The target was dihydroneopterin aldolase from Methanopyrus kandleri: MKYFKRLSDRERAIFEAGITLGAIYHQFCGTPVSPGTAEEVAKCIERAALLQPCVIDARVEVDVSSEDTDNYGGYTEVSGRNLRVTIVTRCGEWEAVGKLEFIEELNYPLMWVEEIRRVEQ

The starting binder was an antibody Fv, numbered sequentially along each chain: VH: QVQLVQSGAEVKKPGASVKVSCKGSGYTFATHLMHWVRQAPGQRLEWIGEIIPKNGQTKYNQKFKGRVTLTVDISASTAYMELSSLRSEDTAVYYCARLAPISDDLIWGQGTLVTVSS VL: DVVMTQSPLSLPVTPGEPASISCRSSQSLKLTKDFYRLNWYLQKPGQSPQLLIYGVSNRASGVPDRFSGSGSGTDFTLKISRVEAEDVGVYYCMQNDYYPLTFGQGTKVEIK

The predicted pose of the binder on its target:
Amino acid sequence: MKYFKRLSDRERAIFEAGITLGAIYHQFCGTPVSPGTAEEVAKCIERAALLQPCVIDARVEVDVSSEDTDNYGGYTEVSGRNLRVTIVTRCGEWEAVGKLEFIEELNYPLMWVEEIRRVEQ
Amino acid sequence: QVQLVQSGAEVKKPGASVKVSCKGSGYTFATHLMHWVRQAPGQRLEWIGEIIPKNGQTKYNQKFKGRVTLTVDISASTAYMELSSLRSEDTAVYYCARLAPISDDLIWGQGTLVTVSS
Amino acid sequence: DVVMTQSPLSLPVTPGEPASISCRSSQSLKLTKDFYRLNWYLQKPGQSPQLLIYGVSNRASGVPDRFSGSGSGTDFTLKISRVEAEDVGVYYCMQNDYYPLTFGQGTKVEIK
Repeated sequence: MKYFKRLSDRERAIFEAGITLGAIYHQFCGTPVSPGTAEEVAKCIERAALLQPCVIDARVEVDVSSEDTDNYGGYTEVSGRNLRVTIVTRCGEWEAVGKLEFIEELNYPLMWVEEIRRVEQ
Repeated sequence: QVQLVQSGAEVKKPGASVKVSCKGSGYTFATHLMHWVRQAPGQRLEWIGEIIPKNGQTKYNQKFKGRVTLTVDISASTAYMELSSLRSEDTAVYYCARLAPISDDLIWGQGTLVTVSS
Repeated sequence: DVVMTQSPLSLPVTPGEPASISCRSSQSLKLTKDFYRLNWYLQKPGQSPQLLIYGVSNRASGVPDRFSGSGSGTDFTLKISRVEAEDVGVYYCMQNDYYPLTFGQGTKVEIK
């Protein structure tokens, strides 16, 4: 594909991991969620991620407790504080593992590539 | 309902080939890796290989390389495993499975018994 | 290939008692809790295998909380806090950290 001709498969796997994490964060933060719905919301996000280029695996957790919903509405939202994502991209012989997680010491929902490996066919 | 439905049992002679089908339903077939695993009588489960339906990329257990071919037909939502040059040791139940560990829709087909005997 | 070694291979149990199954890999698995590279499956008599635990310690959907997984490096454990009659079958660990994917020998759990 001409738009990616300057990238190796390794570089593209990293790129697709990053853009997928960014898309998940910005598309799903703000979604209403409760302890009773968190698993279904997480599954929906996983399935959406699997539609993205090079994505071969996705794990999403939305960590919501009853204390988080002890309020007028009885619910909270998906946010950087309660969203944890792991995705795997494979482009050619290369895999990347991308992660999104709230890092307490940074006070920040960080996105990063944790692992890059070659997968022989 | 997510399902993997496999073709029926096969009896083959040594040296023949077998092609097992696995039809997926209740999910977007192209987006999930398909794995193939077998279990000979009294033996451990053994991974044969995997295929990425969106692009047809395969990875095989070297034990089977040269004898196994994995393919998909996206329009039919069906994966195929063909094993050639059959030996009596290939007698086993063959499973298609979504083994990818992240999706909670991890399922196995019902299994296909392949018997190789003279 | 990474060899997965289960212990015991046969585990007779009395209903209501705990059970524990060990799985050891021939080399350290490159795991974080976020990689789903060590799984446990149960194959009930006459059925296909079903997922119990993924990523070392995460219960699959619909799996009772009496099942738990733990471990790291080369040593992994599946525990059943109170065995029920429906838990009989063969339990397998599987690693997906290295190709080829490999399974343990299986642990046959049966009522004594």

The site spanned a helical stretch bearing Lys43, Leu50 and Leu51, strands bearing Ile56 to Arg59, Val88, Arg90, Glu95, Val97 and Arg117, and the tail around Val119. Small hydrophobic patches thus lay among many charges. All structures and binding outcomes described here were computed predictions, not measurements.

In round 1, binding with heavy-chain T31S+Q57D and light-chain Y99F was predicted to be probably worse, and the start remained the incumbent. Originally, Thr31 lay against target Leu50 and Leu51, Gln57 hydrogen-bonded to the backbone of target Gly92, and Tyr99 bonded to target Arg90. The variant could not be placed reliably, so its contacts offered no explanation.

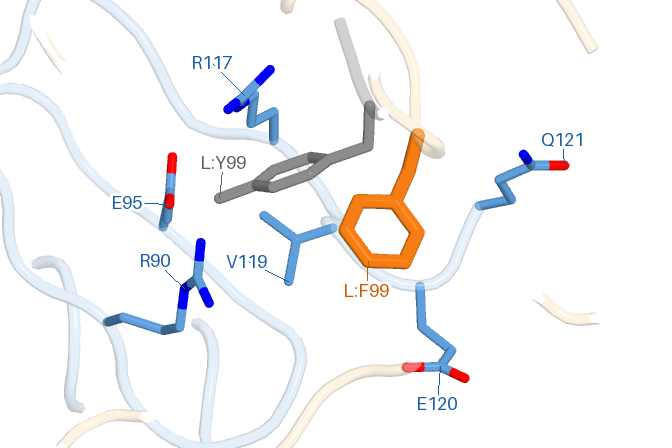
Light-chain Y99F is shown near target Arg90 and Val119, with the old side chain gray, the new one orange and target residues blue. The close-ups each come from a single predicted structure, whose polar contacts are dashed; the discussion ignores those that don't recur across predictions.

Given heavy-chain I102W in round 2, the binder was predicted to bind less readily. Ile102, in CDR-H3, had rested on the target strand from Asp57 to Arg59. Tryptophan may have been too bulky there, though no dependable pose emerged to show it.

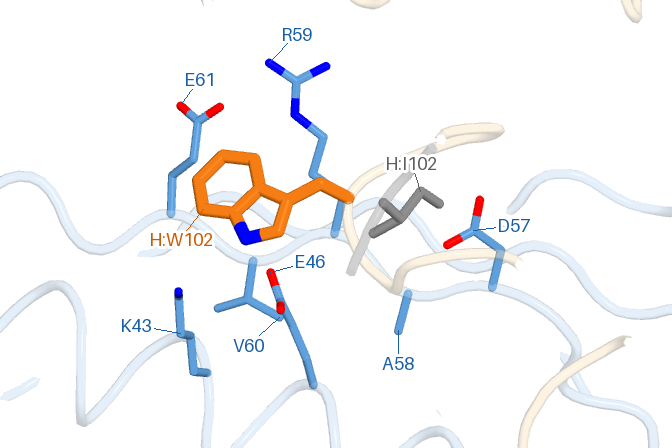
Heavy-chain I102W is shown with target Asp57, Ala58 and Arg59.

Round 3 engineered in heavy-chain I102K+S103R and light-chain R37E, making a looser predicted partner. Reversing the charge of Arg37, near target Arg117, might have eased repulsion, but the CDR-H3 replacements put long cations in place of the packed isoleucine and a small serine. The pose was uncertain and the effects inseparable.

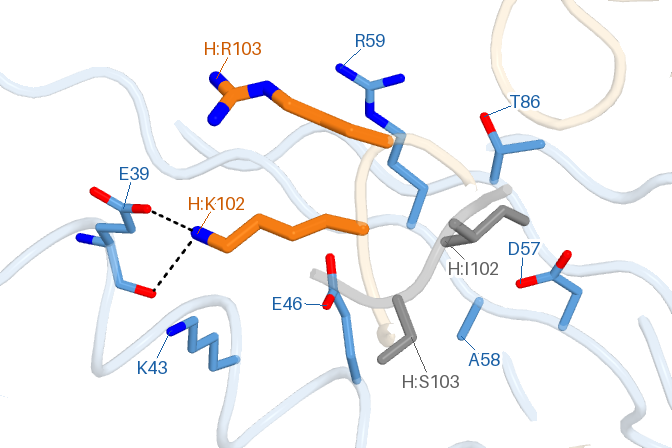
Heavy-chain I102K+S103R is shown with target Lys43, Asp57 and Arg59.

With heavy-chain I102D in round 4, the binder was expected to bind worse, and the start again stayed. No reliable pose formed. Despite the nearby target Arg59, a carboxylate was apparently a poor substitute for isoleucine's nonpolar contact.

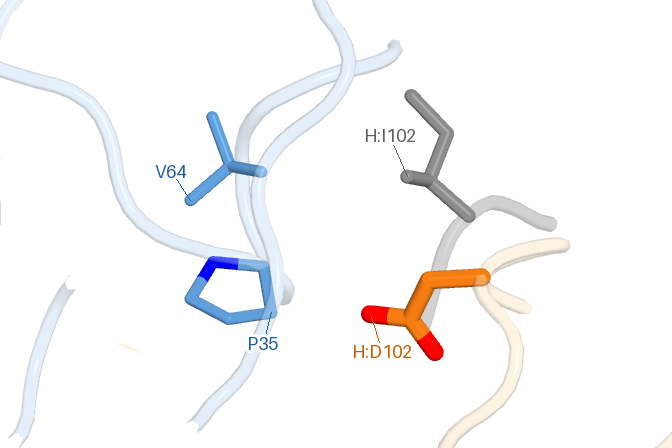
Heavy-chain I102D is shown with target Pro35 and Val64, the old binder overlaid on the new pose.

In round 5, the variant with heavy-chain H32Y and light-chain L31Y+D97L performed far better in prediction and became the incumbent. In CDR-L1, Leu31 had made no lasting contact, whereas Tyr31 hydrogen-bonded to target Glu95, lay against Val97 and Arg117, and made a backbone bond to Arg117. Heavy-chain Tyr32 settled on target Leu50, which histidine had only grazed, while light-chain Leu97 lost aspartate's backbone bond to Arg117. The tyrosines plausibly filled underused surface, but no replacement was tested alone.

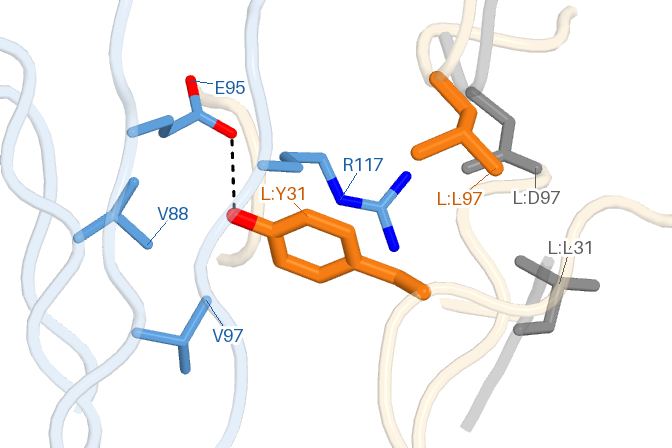
Light-chain L31Y+D97L is shown with target Glu95, Val97 and Arg117, the old binder overlaid on the new pose.

In round 6, predicted binding with heavy-chain T31S and light-chain K33S+L101F improved, and all three were carried forward. Ser31 gave up threonine's contact with target Leu51 but bonded to the Leu50 backbone. Ser33 kept a backbone bond to target Glu114 and added one from its side chain, while position 101 stayed off the target. The small hydroxyls may have helped, though their shares were unresolved.

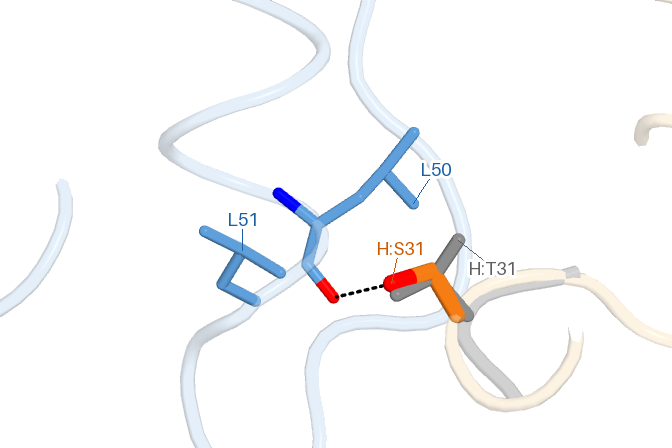
Heavy-chain T31S is shown with target Leu50 and Leu51.

Carrying heavy-chain Q57D+A100G and light-chain Y99F in round 7, the binder was predicted to bind less readily. Asp57 lost glutamine's bond to target Gly92, and Phe99 lost tyrosine's to target Arg90. Position 100 only brushed target Asp57 either way, but glycine could have made CDR-H3 too flexible.

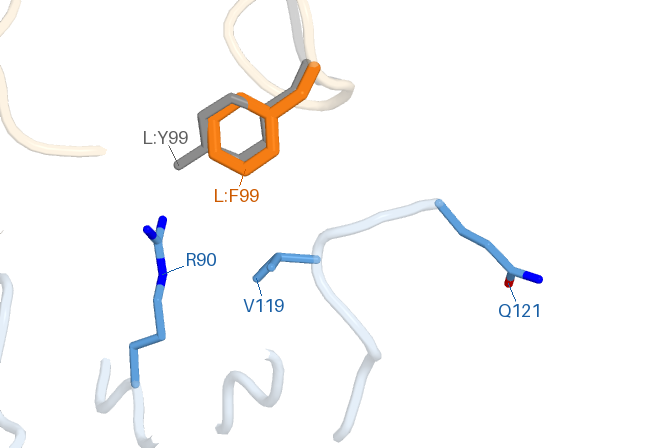
Light-chain Y99F is shown with target Arg90, Val119 and Gln121.

Round 8 built in heavy-chain S31Q+D104Y and light-chain N58E, giving a looser modelled partner. Gln31 bonded to the target backbone at Arg47 instead of Leu50. Tyr104 traded a salt bridge with target Lys43 for hydrogen bonds to Arg59 and Glu61, and Glu58 lost asparagine's bond to Arg59. The new contacts apparently did not repay the old.

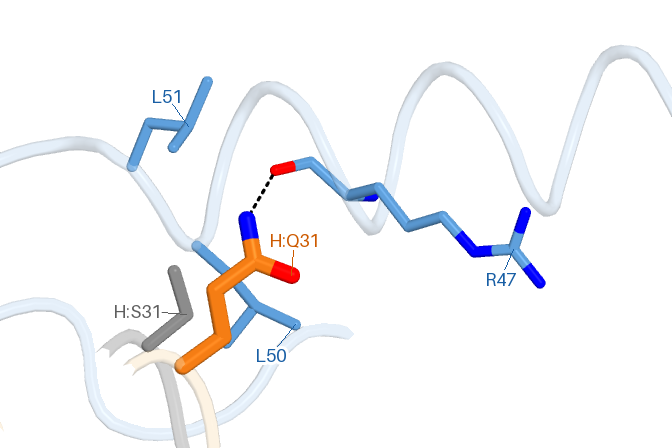
Heavy-chain S31Q is shown with target Arg47, Leu50 and Leu51.

Given heavy-chain I102H in round 9, the binder was expected to bind worse. Histidine added a hydrogen bond to target Asp57 but lost the incumbent's packing against Thr86 and Val88, and neighbouring heavy-chain Ser103 let go of Asp57. As with tryptophan and aspartate, the result suggested that this spot suited a branched aliphatic shape.

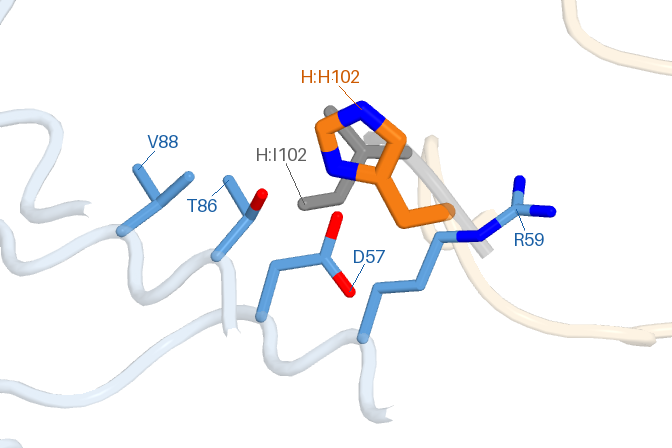
Heavy-chain I102H is shown with target Asp57, Arg59, Thr86 and Val88.

In round 10, the variant with heavy-chain Q57E+A100P and light-chain Y31L was computed to perform worse than the incumbent. Leu31 still covered target Val97 and Arg117 but could not bond to Glu95. Glu57 lost the bond to target Gly92, Pro100 drew clear of the target, and heavy-chain Ser103 lost its bonds to target Asp57. This fitted a role for the tyrosine hydroxyl without isolating it.

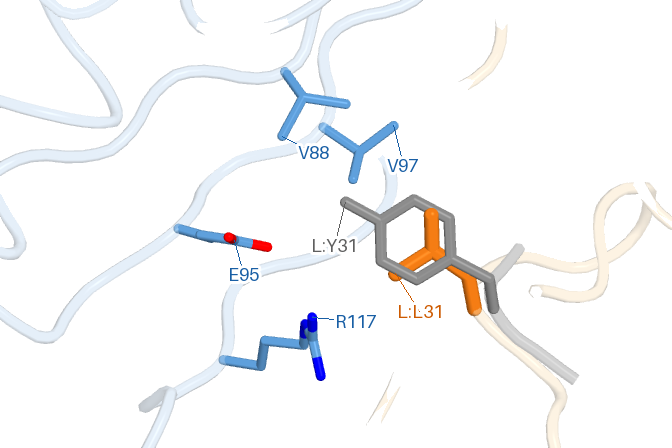
Light-chain Y31L is shown with target Glu95, Val97 and Arg117.

In round 11, predicted binding with heavy-chain Q57D and light-chain L29V+Y99F held about level, and the incumbent stayed. The bonds to target Gly92 and Arg90 disappeared, Phe99 lay against target Val119 and Glu120, and position 29 remained outside the interface. Round 7 had lost the same bonds, which cast suspicion on its glycine.

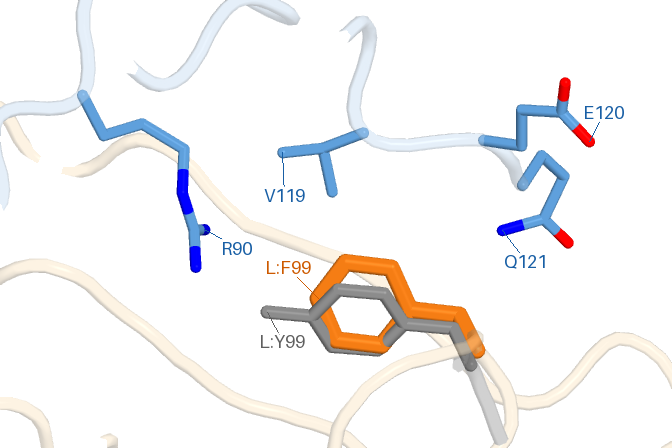
Light-chain Y99F is shown with target Arg90, Val119 and Glu120.

With heavy-chain A100P and light-chain L97Q+Y99F in round 12, the binder was predicted to bind much as before and was not kept. Like their predecessors, Pro100 and Gln97 only skimmed target Asp57 and Arg117 respectively. Phe99 lost the Arg90 bond but stayed on target Val119. Proline seemed tolerable at this marginal position, at least in this combination.

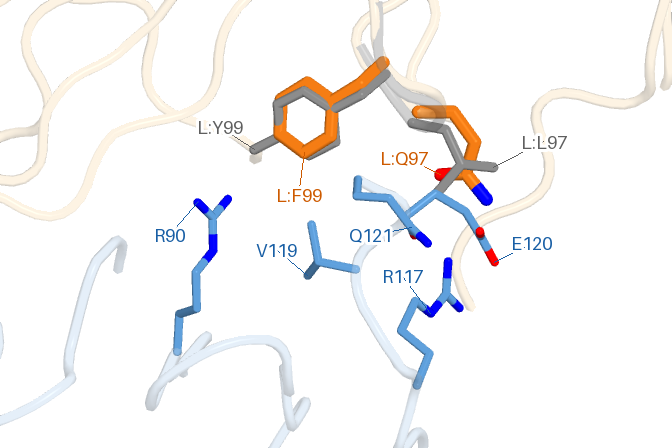
Light-chain L97Q+Y99F is shown with target Arg90, Arg117 and Val119.

Round 13 engineered in heavy-chain K54D+P101R+D104W, making a far looser predicted partner. Lys54 had bonded to the target backbone at Leu50 and Gln52, Pro101 had leaned on target Asp57, and Asp104 had paired with target Lys43. No trustworthy pose remained. Removing both a hydrogen-bond donor and a salt bridge while enlarging CDR-H3 may have been too much.

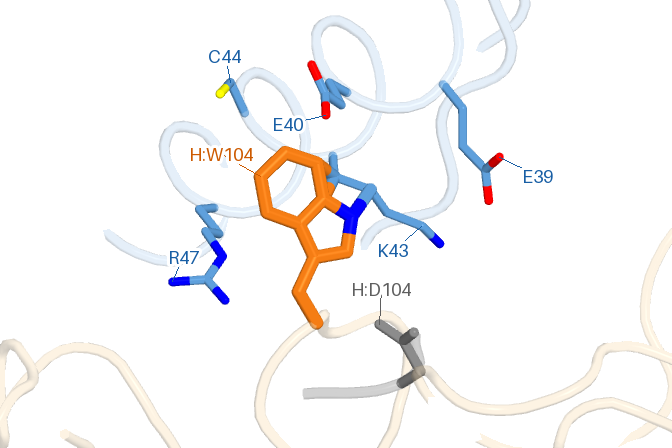
Heavy-chain D104W is shown with target Glu39, Lys43 and Arg47, the old binder overlaid on the new pose.

Given heavy-chain K54R+Q57D and light-chain V56A in round 14, the binder was expected to bind about the same, leaving the incumbent in place. Arg54 kept the bond to target Leu50, though not to Gln52, so another cationic donor seemed adequate. Heavy-chain Asp57 hardly reached target Gly92, and light-chain position 56 made no steady contact before or after.

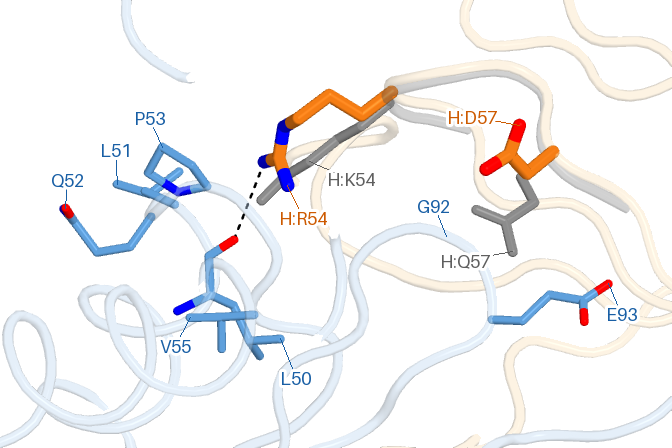
Heavy-chain K54R+Q57D is shown with target Leu50, Gln52 and Gly92.

In round 15, the light-chain Y99R variant performed worse than the incumbent in prediction. This CDR-L3 residue still touched target Val119, but now set a positive charge beside Arg90, where tyrosine had hydrogen-bonded. Repulsion was a likely cause, and heavy-chain Ile102 also slipped off target Thr86 and Val88.

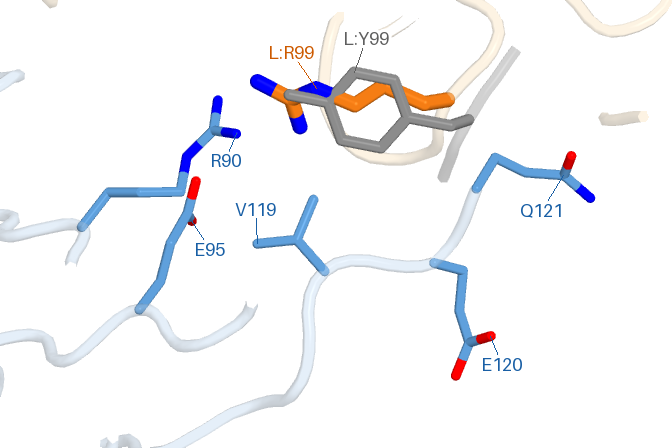
Light-chain Y99R is shown with target Arg90, Glu95 and Val119.

In round 16, modelled binding with light-chain S33F worsened. Phenylalanine kept the backbone bond to target Glu114 but replaced serine's side-chain bond with packing. A hydroxyl was presumably a better neighbour for that carboxylate than a large nonpolar ring.

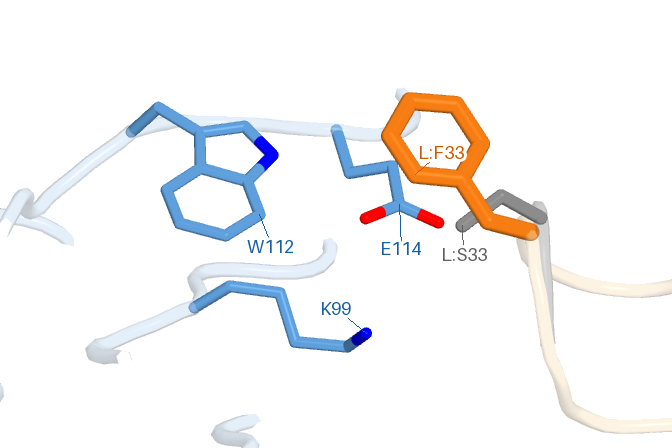
Light-chain S33F is shown with target Lys99, Trp112 and Glu114.

Carrying light-chain Y99F alone in round 17, the binder was predicted to bind slightly more readily and became the incumbent. The ring stayed on target Val119 without the bond to Arg90, suggesting that the hydroxyl was dispensable. Light-chain Asp34 also no longer sat near target Glu101, but poorer variants had shed that like-charge pairing too, so the contacts did not clearly explain the gain.

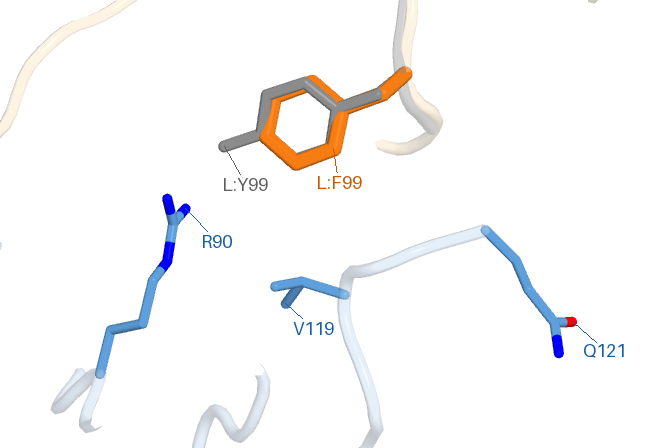
Light-chain Y99F is shown with target Arg90, Val119 and Gln121.

Round 18 built in heavy-chain A100Y+D104E and light-chain Y54E, giving a far looser computed partner. Tyr100 reached target Ile56, Arg90 and Glu95, and framework Glu54 formed a salt bridge with target Arg59, which tyrosine had only grazed. Glu104 kept the bridge to target Lys43 but approached the like-charged Glu39. Meanwhile heavy-chain Pro101 lost its packing, and Ile102 its backbone bond, with target Asp57. The added contacts may have come at the cost of unseating CDR-H3.

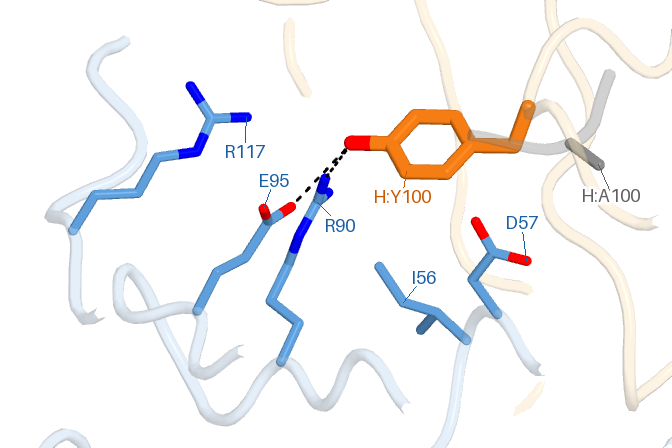
Heavy-chain A100Y is shown with target Ile56, Asp57, Arg90 and Glu95.

With heavy-chain Q57D alone in round 19, the binder was expected to bind about as well, and the incumbent stayed. The shorter side chain lost its bond and packing with target Gly92, while elsewhere heavy-chain Asp105 gained a salt bridge with target Lys43. The Gly92 contact appeared to matter little.

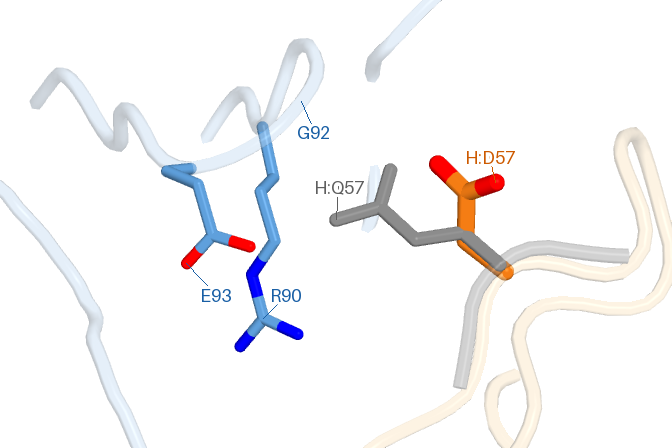
Heavy-chain Q57D is shown with target Arg90, Gly92 and Glu93.

The best design came from round 17 and carried heavy-chain T31S+H32Y and light-chain L31Y+K33S+D97L+Y99F+L101F. It was predicted to bind far better than the start, with moderate confidence in its interface.

Its sequence was: VH: QVQLVQSGAEVKKPGASVKVSCKGSGYTFASYLMHWVRQAPGQRLEWIGEIIPKNGQTKYNQKFKGRVTLTVDISASTAYMELSSLRSEDTAVYYCARLAPISDDLIWGQGTLVTVSS VL: DVVMTQSPLSLPVTPGEPASISCRSSQSLKYTSDFYRLNWYLQKPGQSPQLLIYGVSNRASGVPDRFSGSGSGTDFTLKISRVEAEDVGVYYCMQNLYFPFTFGQGTKVEIK

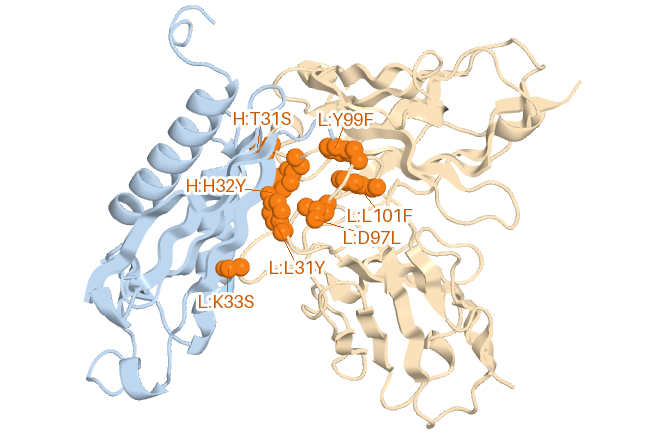
The whole final complex is shown with the target pale blue, the binder pale orange and side chains that differ from the start as orange spheres.

In the heavy chain, the predictions favored a CDR-H3 seated on target Asp57, with aliphatic Ile102 reaching Thr86 and Val88 and acidic Asp104 facing Lys43. Around target Leu50, they favored small Ser31, aromatic Tyr32 and a cationic donor at position 54. In the light chain, they favored Tyr31 across target Glu95, Val97 and Arg117, a small hydroxyl at position 33 beside Glu114, and a neutral ring at position 99 on Val119. Of these preferences, only those at heavy-chain 102 and light-chain 33 and 99 were tested by single replacements.

The predictions disfavored charged or aromatic residues at heavy-chain 102, arginine at light-chain 99 and a bulky ring at light-chain 33. Combinations that replaced heavy-chain Asp104, or put glycine or tyrosine at heavy-chain 100, also fared poorly. Extra polar contacts were no advantage when the existing fit of CDR-H3 was lost.